Researcher: The surface this antibody Fv covers is largely helical, with hydrophobic side chains set among acidic ones. It belongs to a bacterial YfcL family protein.

Target: MQIERAENLLQWLLSEEDCENDDRRFYCSYLIAHTSLAMSDSVSDSNFFSTMAQSLLETLDKDKLSDQDKTGINSLWLEACDL

Starting Fv: VH: EVQLVESGGGLVQPGGSLRLSCAASGFTFKYAFIHWVRQSPGKGLEWVARIIILVNSARYADSVKGRFTISADTSKNTAYLQMNSLRAEDTAIYYCSRASQSRYMALGYWGQGTLVTVSS VL: DIQMTQSPILLSASVGDRVTITCRASQDIYSGLAWYQQRTNGSPRLLIYSGSNLYSGVPSRFSGSRSGTDFTLTISSLQPEDEADYYCQQHFSSIYTFGAGTKVEIK

The two are predicted to dock like this:
Amino acid sequence: MQIERAENLLQWLLSEEDCENDDRRFYCSYLIAHTSLAMSDSVSDSNFFSTMAQSLLETLDKDKLSDQDKTGINSLWLEACDL
Amino acid sequence: EVQLVESGGGLVQPGGSLRLSCAASGFTFKYAFIHWVRQSPGKGLEWVARIIILVNSARYADSVKGRFTISADTSKNTAYLQMNSLRAEDTAIYYCSRASQSRYMALGYWGQGTLVTVSS
Amino acid sequence: DIQMTQSPILLSASVGDRVTITCRASQDIYSGLAWYQQRTNGSPRLLIYSGSNLYSGVPSRFSGSRSGTDFTLTISSLQPEDEADYYCQQHFSSIYTFGAGTKVEIK
Repeated sequence: MQIERAENLLQWLLSEEDCENDDRRFYCSYLIAHTSLAMSDSVSDSNFFSTMAQSLLETLDKDKLSDQDKTGINSLWLEACDL
Repeated sequence: EVQLVESGGGLVQPGGSLRLSCAASGFTFKYAFIHWVRQSPGKGLEWVARIIILVNSARYADSVKGRFTISADTSKNTAYLQMNSLRAEDTAIYYCSRASQSRYMALGYWGQGTLVTVSS
Repeated sequence: DIQMTQSPILLSASVGDRVTITCRASQDIYSGLAWYQQRTNGSPRLLIYSGSNLYSGVPSRFSGSRSGTDFTLTISSLQPEDEADYYCQQHFSSIYTFGAGTKVEIK
């Protein structure tokens, strides 16, 4: 179910956030915040991942992030999607 | 309407223990990120702990790590702060707060606070 | 920990004045800063989140802006009910930190 995948995503990101790499820690924190937003904006489990993807797309365009950080966040999101 | 009601504050001796409760209503509790924030004279607001309820993930300020435990009971829509080995500097009004629907989880909902006094 | 240096500590102004409060982060926090108001005997109230977004129900005279690690809360025309303590808080890190606060007084 979508909710079990959302739980698995959060647990994975929280585990990865404990890494020693500062950039990866930042990318994890960025995505953790988006799971909270996606769950708060969604009334059904069936659209969590599409809501998450849309929120990420919009946010990366708005936030003043370096190209490196945008790439890193997107790469982490792709890893999360393969879970 | 989102409501957060703290309870369980009181007078306690140094080294003692106290459990605070945060009764929640008006939102889906299991999806919430719940925080405790305290306020003492001269120190202003100090973040204490947060829990991501869905996955039972807790984080703590260094000042309370090892002494305080945040938890949640989804059957009662209630979050808790178990405070052990209390010290005088833990004296404060303790607020329960819920992260808002913001991109960076700012604290949009606050309770009225409960006073904890640690004194001999 | 990310330190938040807030200034001024005390601000005295007249009704109608433009009031500016600043907060500097000890590192890049992107837009991850919130502003709170706390009236005497009240709980904190969220005003601005993510640097510049006005929270629901907050009067439009409040605004937030960012320049690098410097953040500004502006009250465009101070009202009597705006007499309060104001706090910035970074919500970028999983370990939140607050500024020391600014007391705004009406002369």

Modeller: The structures and binding effects are all predictions and may be mistaken. Numbering runs sequentially along each chain. Binder residues are marked heavy or light; the others are the target's. Each mutant is compared with the reference, the best design so far.

Researcher: What about heavy arginine 59 to histidine, with heavy glutamine 101 to serine?

Modeller: The pair is predicted to be severely damaging, leaving no reliable pose. In CDR-H2, heavy Arg59 forms salt bridges with Glu17 and Asp18, which a shorter, mostly neutral histidine probably cannot keep. Heavy Gln101 only grazes the target.

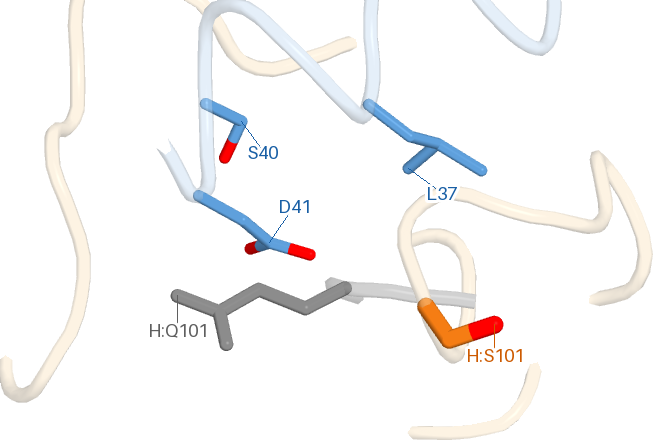
Heavy glutamine 101 to serine near Leu37, Ser40 and Asp41, with the old side chain gray, the new orange and target residues blue. Each close-up shows one of several predicted models, with close polar atoms joined by dashes; the text follows the consensus of the predictions, so the two can differ.

Researcher: Heavy tyrosine 31 to asparagine, and heavy arginine 50 to serine?

Modeller: This mutant is predicted to be very damaging, with no dependable placement. Heavy Tyr31, in CDR-H1, rests on Met39 and hydrogen-bonds to Asp45; asparagine may lack the reach. Heavy Arg50 just brushes Leu14.

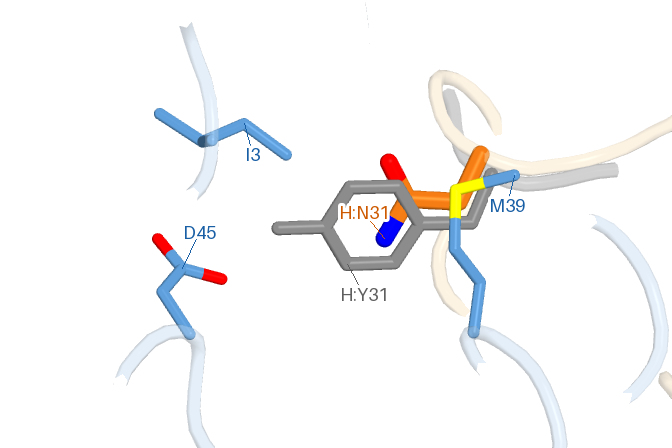
Heavy tyrosine 31 to asparagine, overlaid on the reference pose near Met39 and Asp45.

Researcher: Heavy serine 57 to proline, plus light phenylalanine 92 to leucine?

Modeller: Together they are predicted to be highly damaging, and the pose becomes uncertain. Leucine removes the CDR-L3 ring that lies against Phe26, while proline could distort CDR-H2 near Leu14.

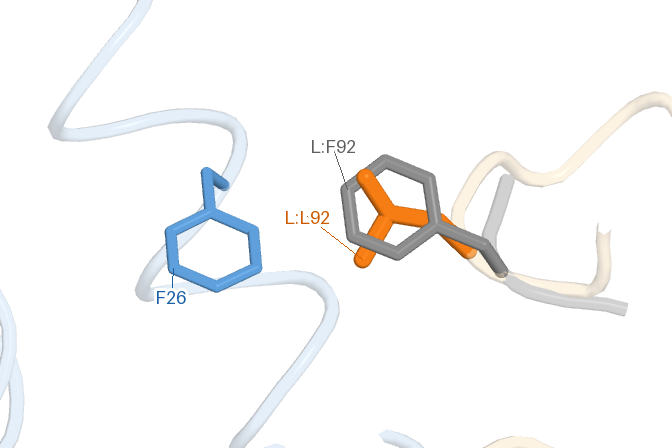
Light phenylalanine 92 to leucine beside Phe26.

Researcher: In CDR-H3, heavy arginine 103 to lysine and heavy tyrosine 104 to isoleucine?

Modeller: That is predicted to be severely damaging, without a credible complex. Heavy Arg103 lies against His34 and Thr59, near the like charge of Lys62. Lysine keeps that charge, and isoleucine cannot make heavy Tyr104's hydrogen bond to Asp63.

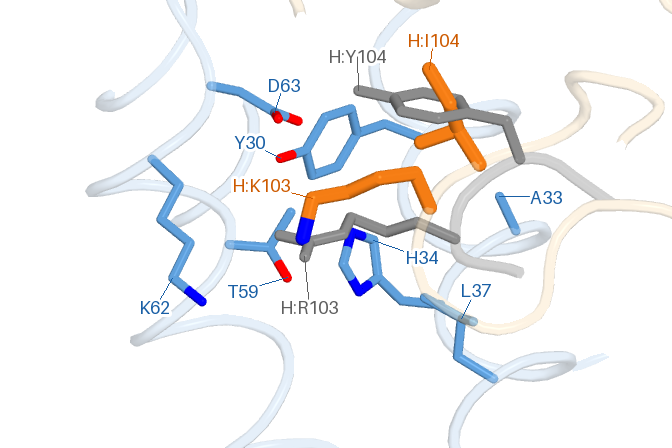
Heavy arginine 103 to lysine and tyrosine 104 to isoleucine near His34, Thr59, Lys62 and Asp63.

Researcher: Light glycine 32 to phenylalanine, with light phenylalanine 92 to tyrosine?

Modeller: The combination is predicted to be strongly advantageous and becomes the reference. In CDR-L1, light Gly32 has no lasting contact, whereas phenylalanine meets the target's Phe26, Tyr30, Asp63 and Leu65, apparently filling empty space. Light Tyr92 stays on Phe26. Hydrogen bonds also appear from light Tyr30 to Ser66 and light Ser94 to Glu17. Neither replacement can take sole credit.

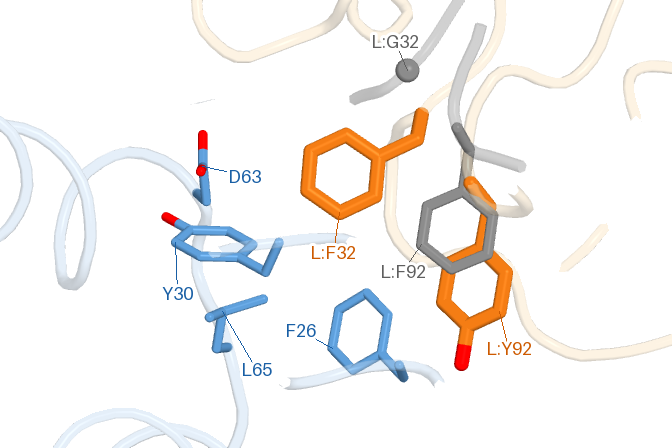
Light glycine 32 to phenylalanine and phenylalanine 92 to tyrosine near the target's Phe26, Tyr30, Asp63 and Leu65.

Researcher: Heavy valine 55 to threonine, and heavy serine 102 to phenylalanine?

Modeller: These are predicted to be very damaging, and no convincing pose emerges. Threonine puts a hydroxyl where heavy Val55 nestles against Glu7, Leu10 and Gln11. Phenylalanine may be too bulky where heavy Ser102 skims Leu37.

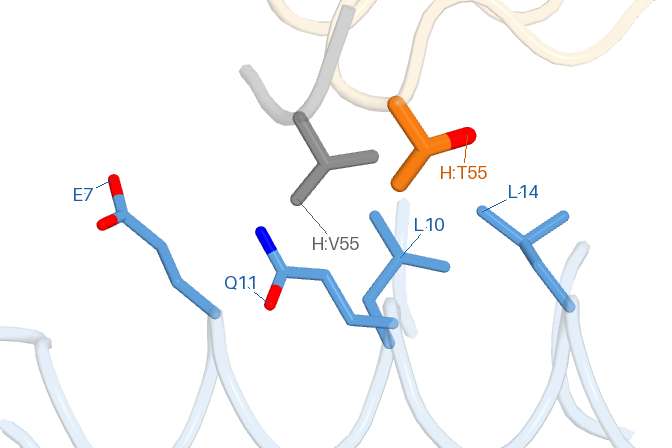
Heavy valine 55 to threonine near Glu7, Leu10 and Gln11.

Researcher: Heavy isoleucine 52 to threonine, alongside light tyrosine 30 to methionine?

Modeller: The result is predicted to be highly damaging, with the binder's position unresolved. Threonine offers Leu14 less hydrophobic surface than heavy Ile52 does. Light Tyr30 touches Phe26 and Leu65 and hydrogen-bonds to Ser66 and Asp69, polar partners that methionine serves poorly.

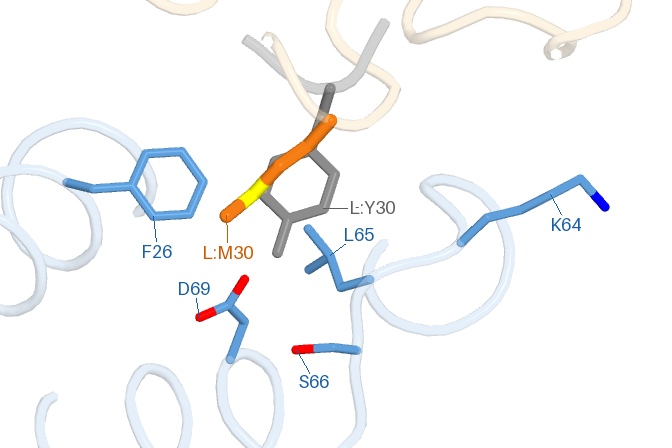
Light tyrosine 30 to methionine near Phe26, Leu65, Ser66 and Asp69.

Researcher: Heavy leucine 54 to tyrosine, with light tyrosine 30 to lysine?

Modeller: This pairing is predicted to be damaging. Heavy Tyr54 keeps leucine's contacts with Glu7 and Met39 and hydrogen-bonds to Ile3's backbone. Light Lys30 retains Phe26 and forms a salt bridge with Asp69, but gives up Leu65 and Ser66. Heavy Tyr31 also loses Ile3, and light Ser94 loses Glu17, so the losses may outweigh the new bonds.

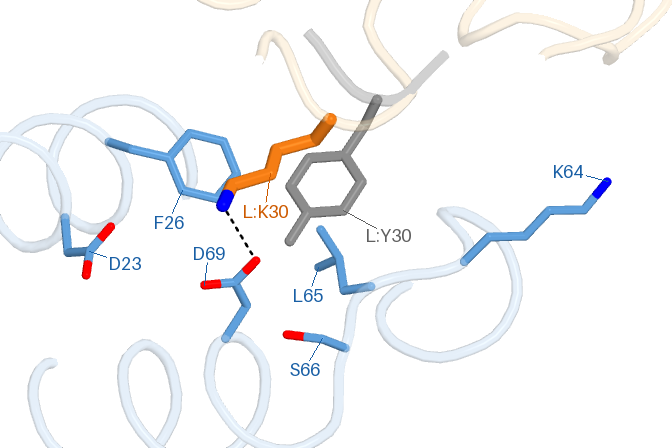
Light tyrosine 30 to lysine near Phe26, Ser66 and Asp69.

Researcher: Heavy tyrosine 31 to lysine, and light tyrosine 92 to asparagine?

Modeller: Those replacements are predicted to be severely damaging, yielding no trustworthy pose. Two rings disappear, probably costing packing on both sides of the site: heavy Tyr31 against Ile3, Met39 and Ser40, and light Tyr92 against Phe26.

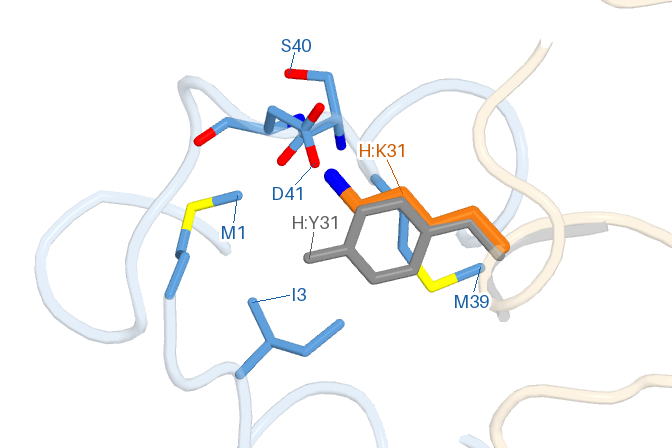
Heavy tyrosine 31 to lysine, overlaid on the reference pose near Ile3, Met39 and Ser40.

Researcher: Heavy arginine 103 to proline, plus light tyrosine 30 to glycine?

Modeller: The mutant is predicted to be very damaging and cannot be placed reliably. In this reference heavy Arg103 forms a salt bridge with Asp63, impossible for proline. Glycine removes the light side chain reaching Phe26 and Asp69.

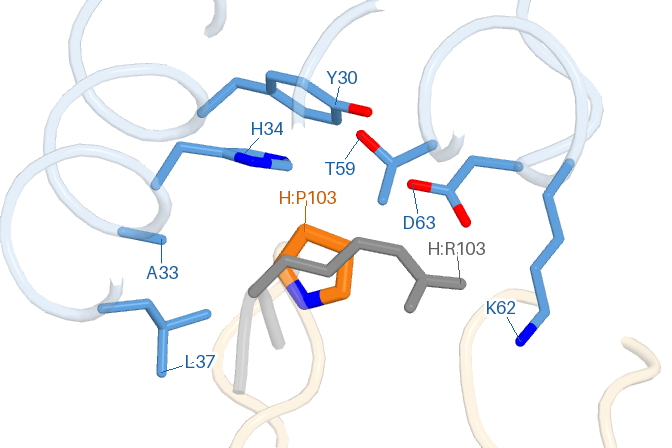
Heavy arginine 103 to proline near His34, Thr59 and Asp63.

Researcher: Heavy threonine 28 to lysine, with heavy serine 102 to arginine?

Modeller: Adding these charges is predicted to be damaging. Heavy Thr28's hydrogen bond to Asp41 goes, and lysine merely brushes Ser42 and Val43. Heavy Arg102 grazes Leu37 and Asp41 without a salt bridge, while light Tyr30 loses its bond to Ser66's backbone. Positive charge alone seems insufficient.

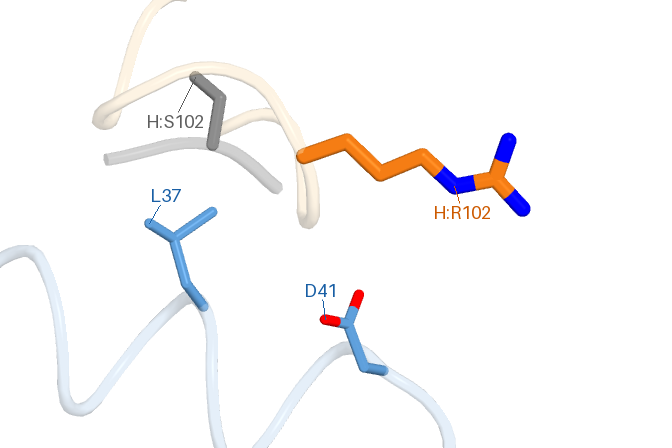
Heavy serine 102 to arginine near Leu37 and Asp41.

Researcher: Heavy arginine 103 to phenylalanine, and light tyrosine 92 to phenylalanine?

Modeller: The effect is predicted to be highly damaging, with no settled pose. Light Phe92 touches Phe26 in the starting design, so losing the heavy chain's salt bridge to Asp63 seems the likelier cause, though the missing hydroxyl could matter.

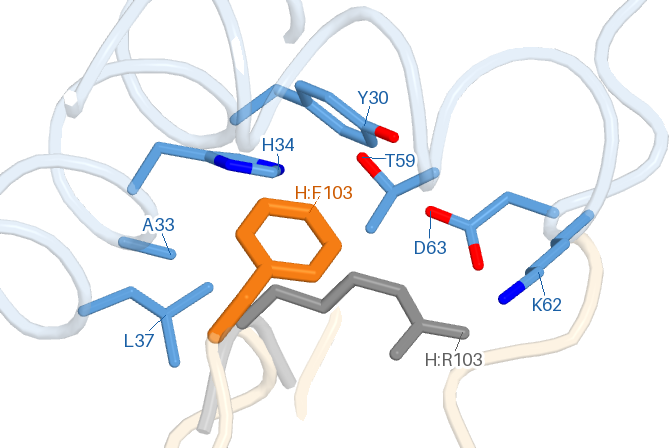
Heavy arginine 103 to phenylalanine, overlaid on the reference pose near His34, Lys62 and Asp63.

Researcher: Heavy tyrosine 31 to glutamine, with heavy phenylalanine 33 to valine?

Modeller: This CDR-H1 pair is predicted to be severely damaging, and the docking is unreliable. Heavy Phe33 covers Ile32 and Ser36, and heavy Tyr31 covers Met39; smaller side chains probably leave gaps along that helix.

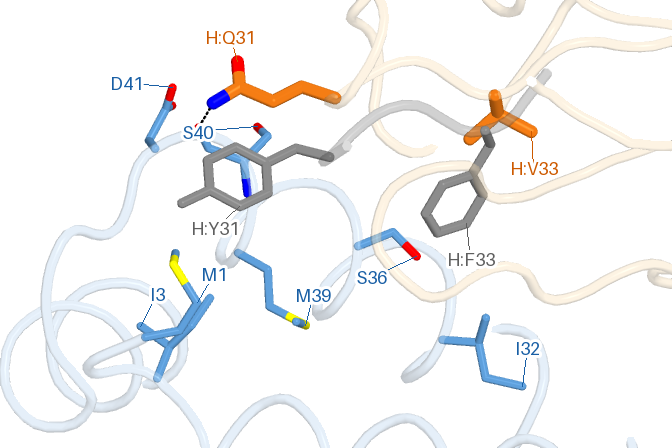
Heavy tyrosine 31 to glutamine and phenylalanine 33 to valine near Ile32, Ser36 and Met39.

Researcher: Heavy serine 57 to asparagine, and light tyrosine 30 to arginine?

Modeller: The two are predicted to be advantageous and form the new reference. Heavy Asn57 settles against Leu14, which serine only grazes. Light Arg30 gives up Leu65 and Ser66 but keeps Phe26 and forms salt bridges with both Asp23 and Asp69. Its broad guanidinium may suit this spot better than lysine, which pairs with only one, though the accompanying replacements differ. Heavy Tyr104 gains the target's Tyr30 and Ala33, while light Ser94 loses Glu17.

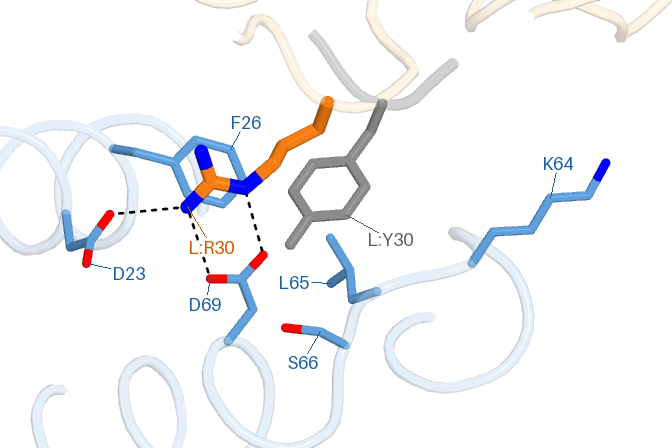
Light tyrosine 30 to arginine near Asp23, Phe26 and Asp69.

Researcher: Heavy threonine 28 to asparagine, with heavy isoleucine 52 to leucine?

Modeller: This mutant is predicted to be advantageous and takes over as the reference. Heavy Leu52 contacts Leu10 instead of Leu14, perhaps a better fit for its branching. Heavy Asn28 brushes Ser40, where threonine now has no stable partner. Nearby contacts come and go, so the gain has no clear explanation.

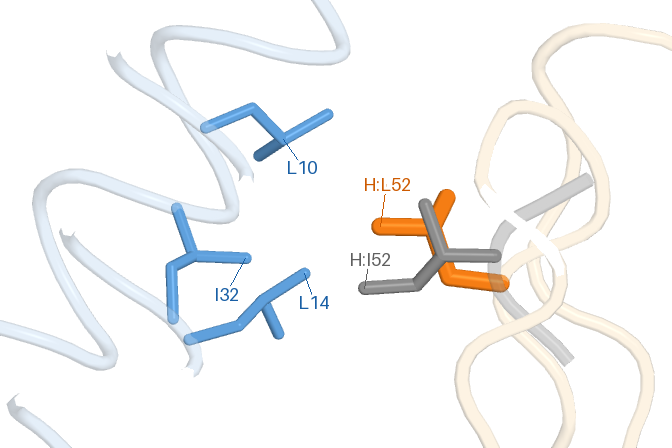
Heavy isoleucine 52 to leucine near Leu10 and Leu14.

Researcher: Heavy leucine 54 to alanine, plus heavy asparagine 57 to lysine?

Modeller: That combination is predicted to be very damaging. Heavy Lys57 still touches Leu14, but alanine loses Met39, and heavy Val55 loses Leu10. New bonds to Glu7 from heavy Lys30 and heavy Tyr31 apparently cannot make up for the hydrophobic packing.

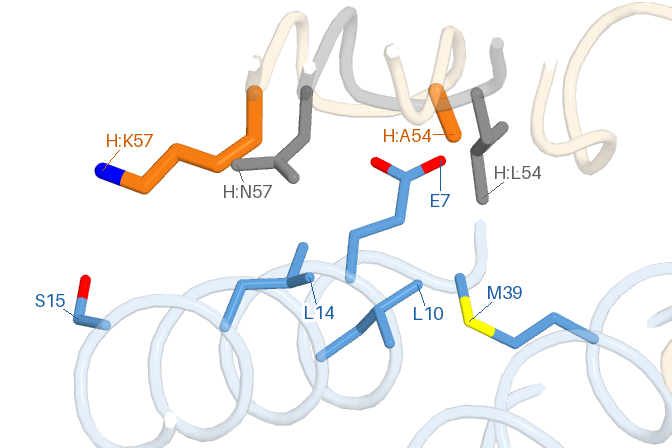
Heavy leucine 54 to alanine and asparagine 57 to lysine near Leu10, Leu14 and Met39.

Researcher: Heavy asparagine 28 to histidine, and light tyrosine 92 to lysine?

Modeller: The pair is predicted to be tolerated, essentially neutral, so the reference stands. Heavy His28 skims Ser40 as asparagine does. Light Lys92 lacks tyrosine's hydrogen bond to Asp22 but still lies against Phe26, presumably through its long aliphatic stem, so a ring seems dispensable here.

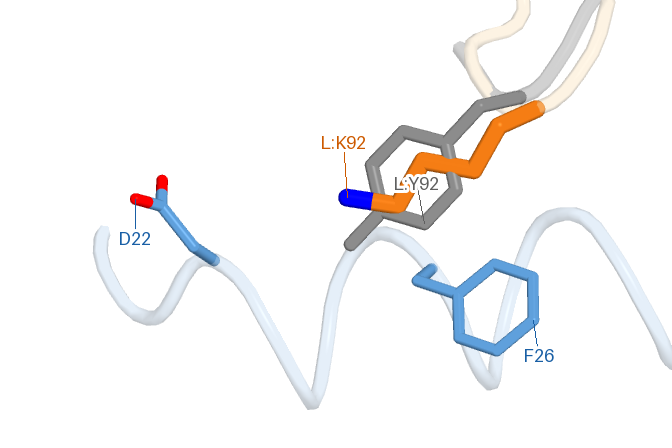
Light tyrosine 92 to lysine near Asp22 and Phe26.

Researcher: Which design comes out best?

Modeller: The one carrying heavy Asn28, Leu52 and Asn57 with light Arg30, Phe32 and Tyr92. It has a confidently modelled interface and is predicted to be strongly advantageous over the start.

Final Fv: VH: EVQLVESGGGLVQPGGSLRLSCAASGFNFKYAFIHWVRQSPGKGLEWVARILILVNNARYADSVKGRFTISADTSKNTAYLQMNSLRAEDTAIYYCSRASQSRYMALGYWGQGTLVTVSS VL: DIQMTQSPILLSASVGDRVTITCRASQDIRSFLAWYQQRTNGSPRLLIYSGSNLYSGVPSRFSGSRSGTDFTLTISSLQPEDEADYYCQQHYSSIYTFGAGTKVEIK

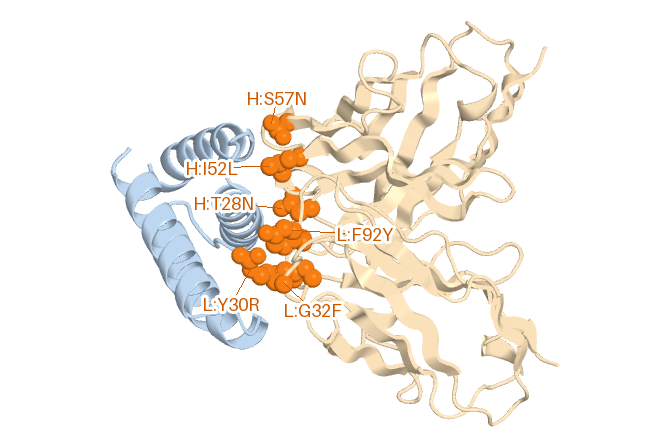
The final complex, with the target pale blue, the binder pale orange and side chains differing from the start as orange spheres.

Researcher: What does this target want from a binder?

Modeller: The predictions favor enclosing Phe26 with light Phe32, light Arg30, heavy Tyr104 and a long or aromatic side chain at light 92. They favor aromatic heavy Tyr31 and Phe33 over Met39 and Ile32, hydrophobic heavy Leu52, Leu54 and Val55 against Leu10 and Met39, heavy Met105 on Ala33, and heavy Asn57 on Leu14. Arginine suits the paired acids: heavy 59 at Glu17 and Asp18, light 30 at Asp23 and Asp69.

They disfavor shrinking the heavy chain's packing residues, putting proline in its loops, or adding charge without a partner. Heavy Arg103 also seems worth keeping, although it is not among the final contacts. Because every replacement comes paired with another, each single-position preference remains an inference.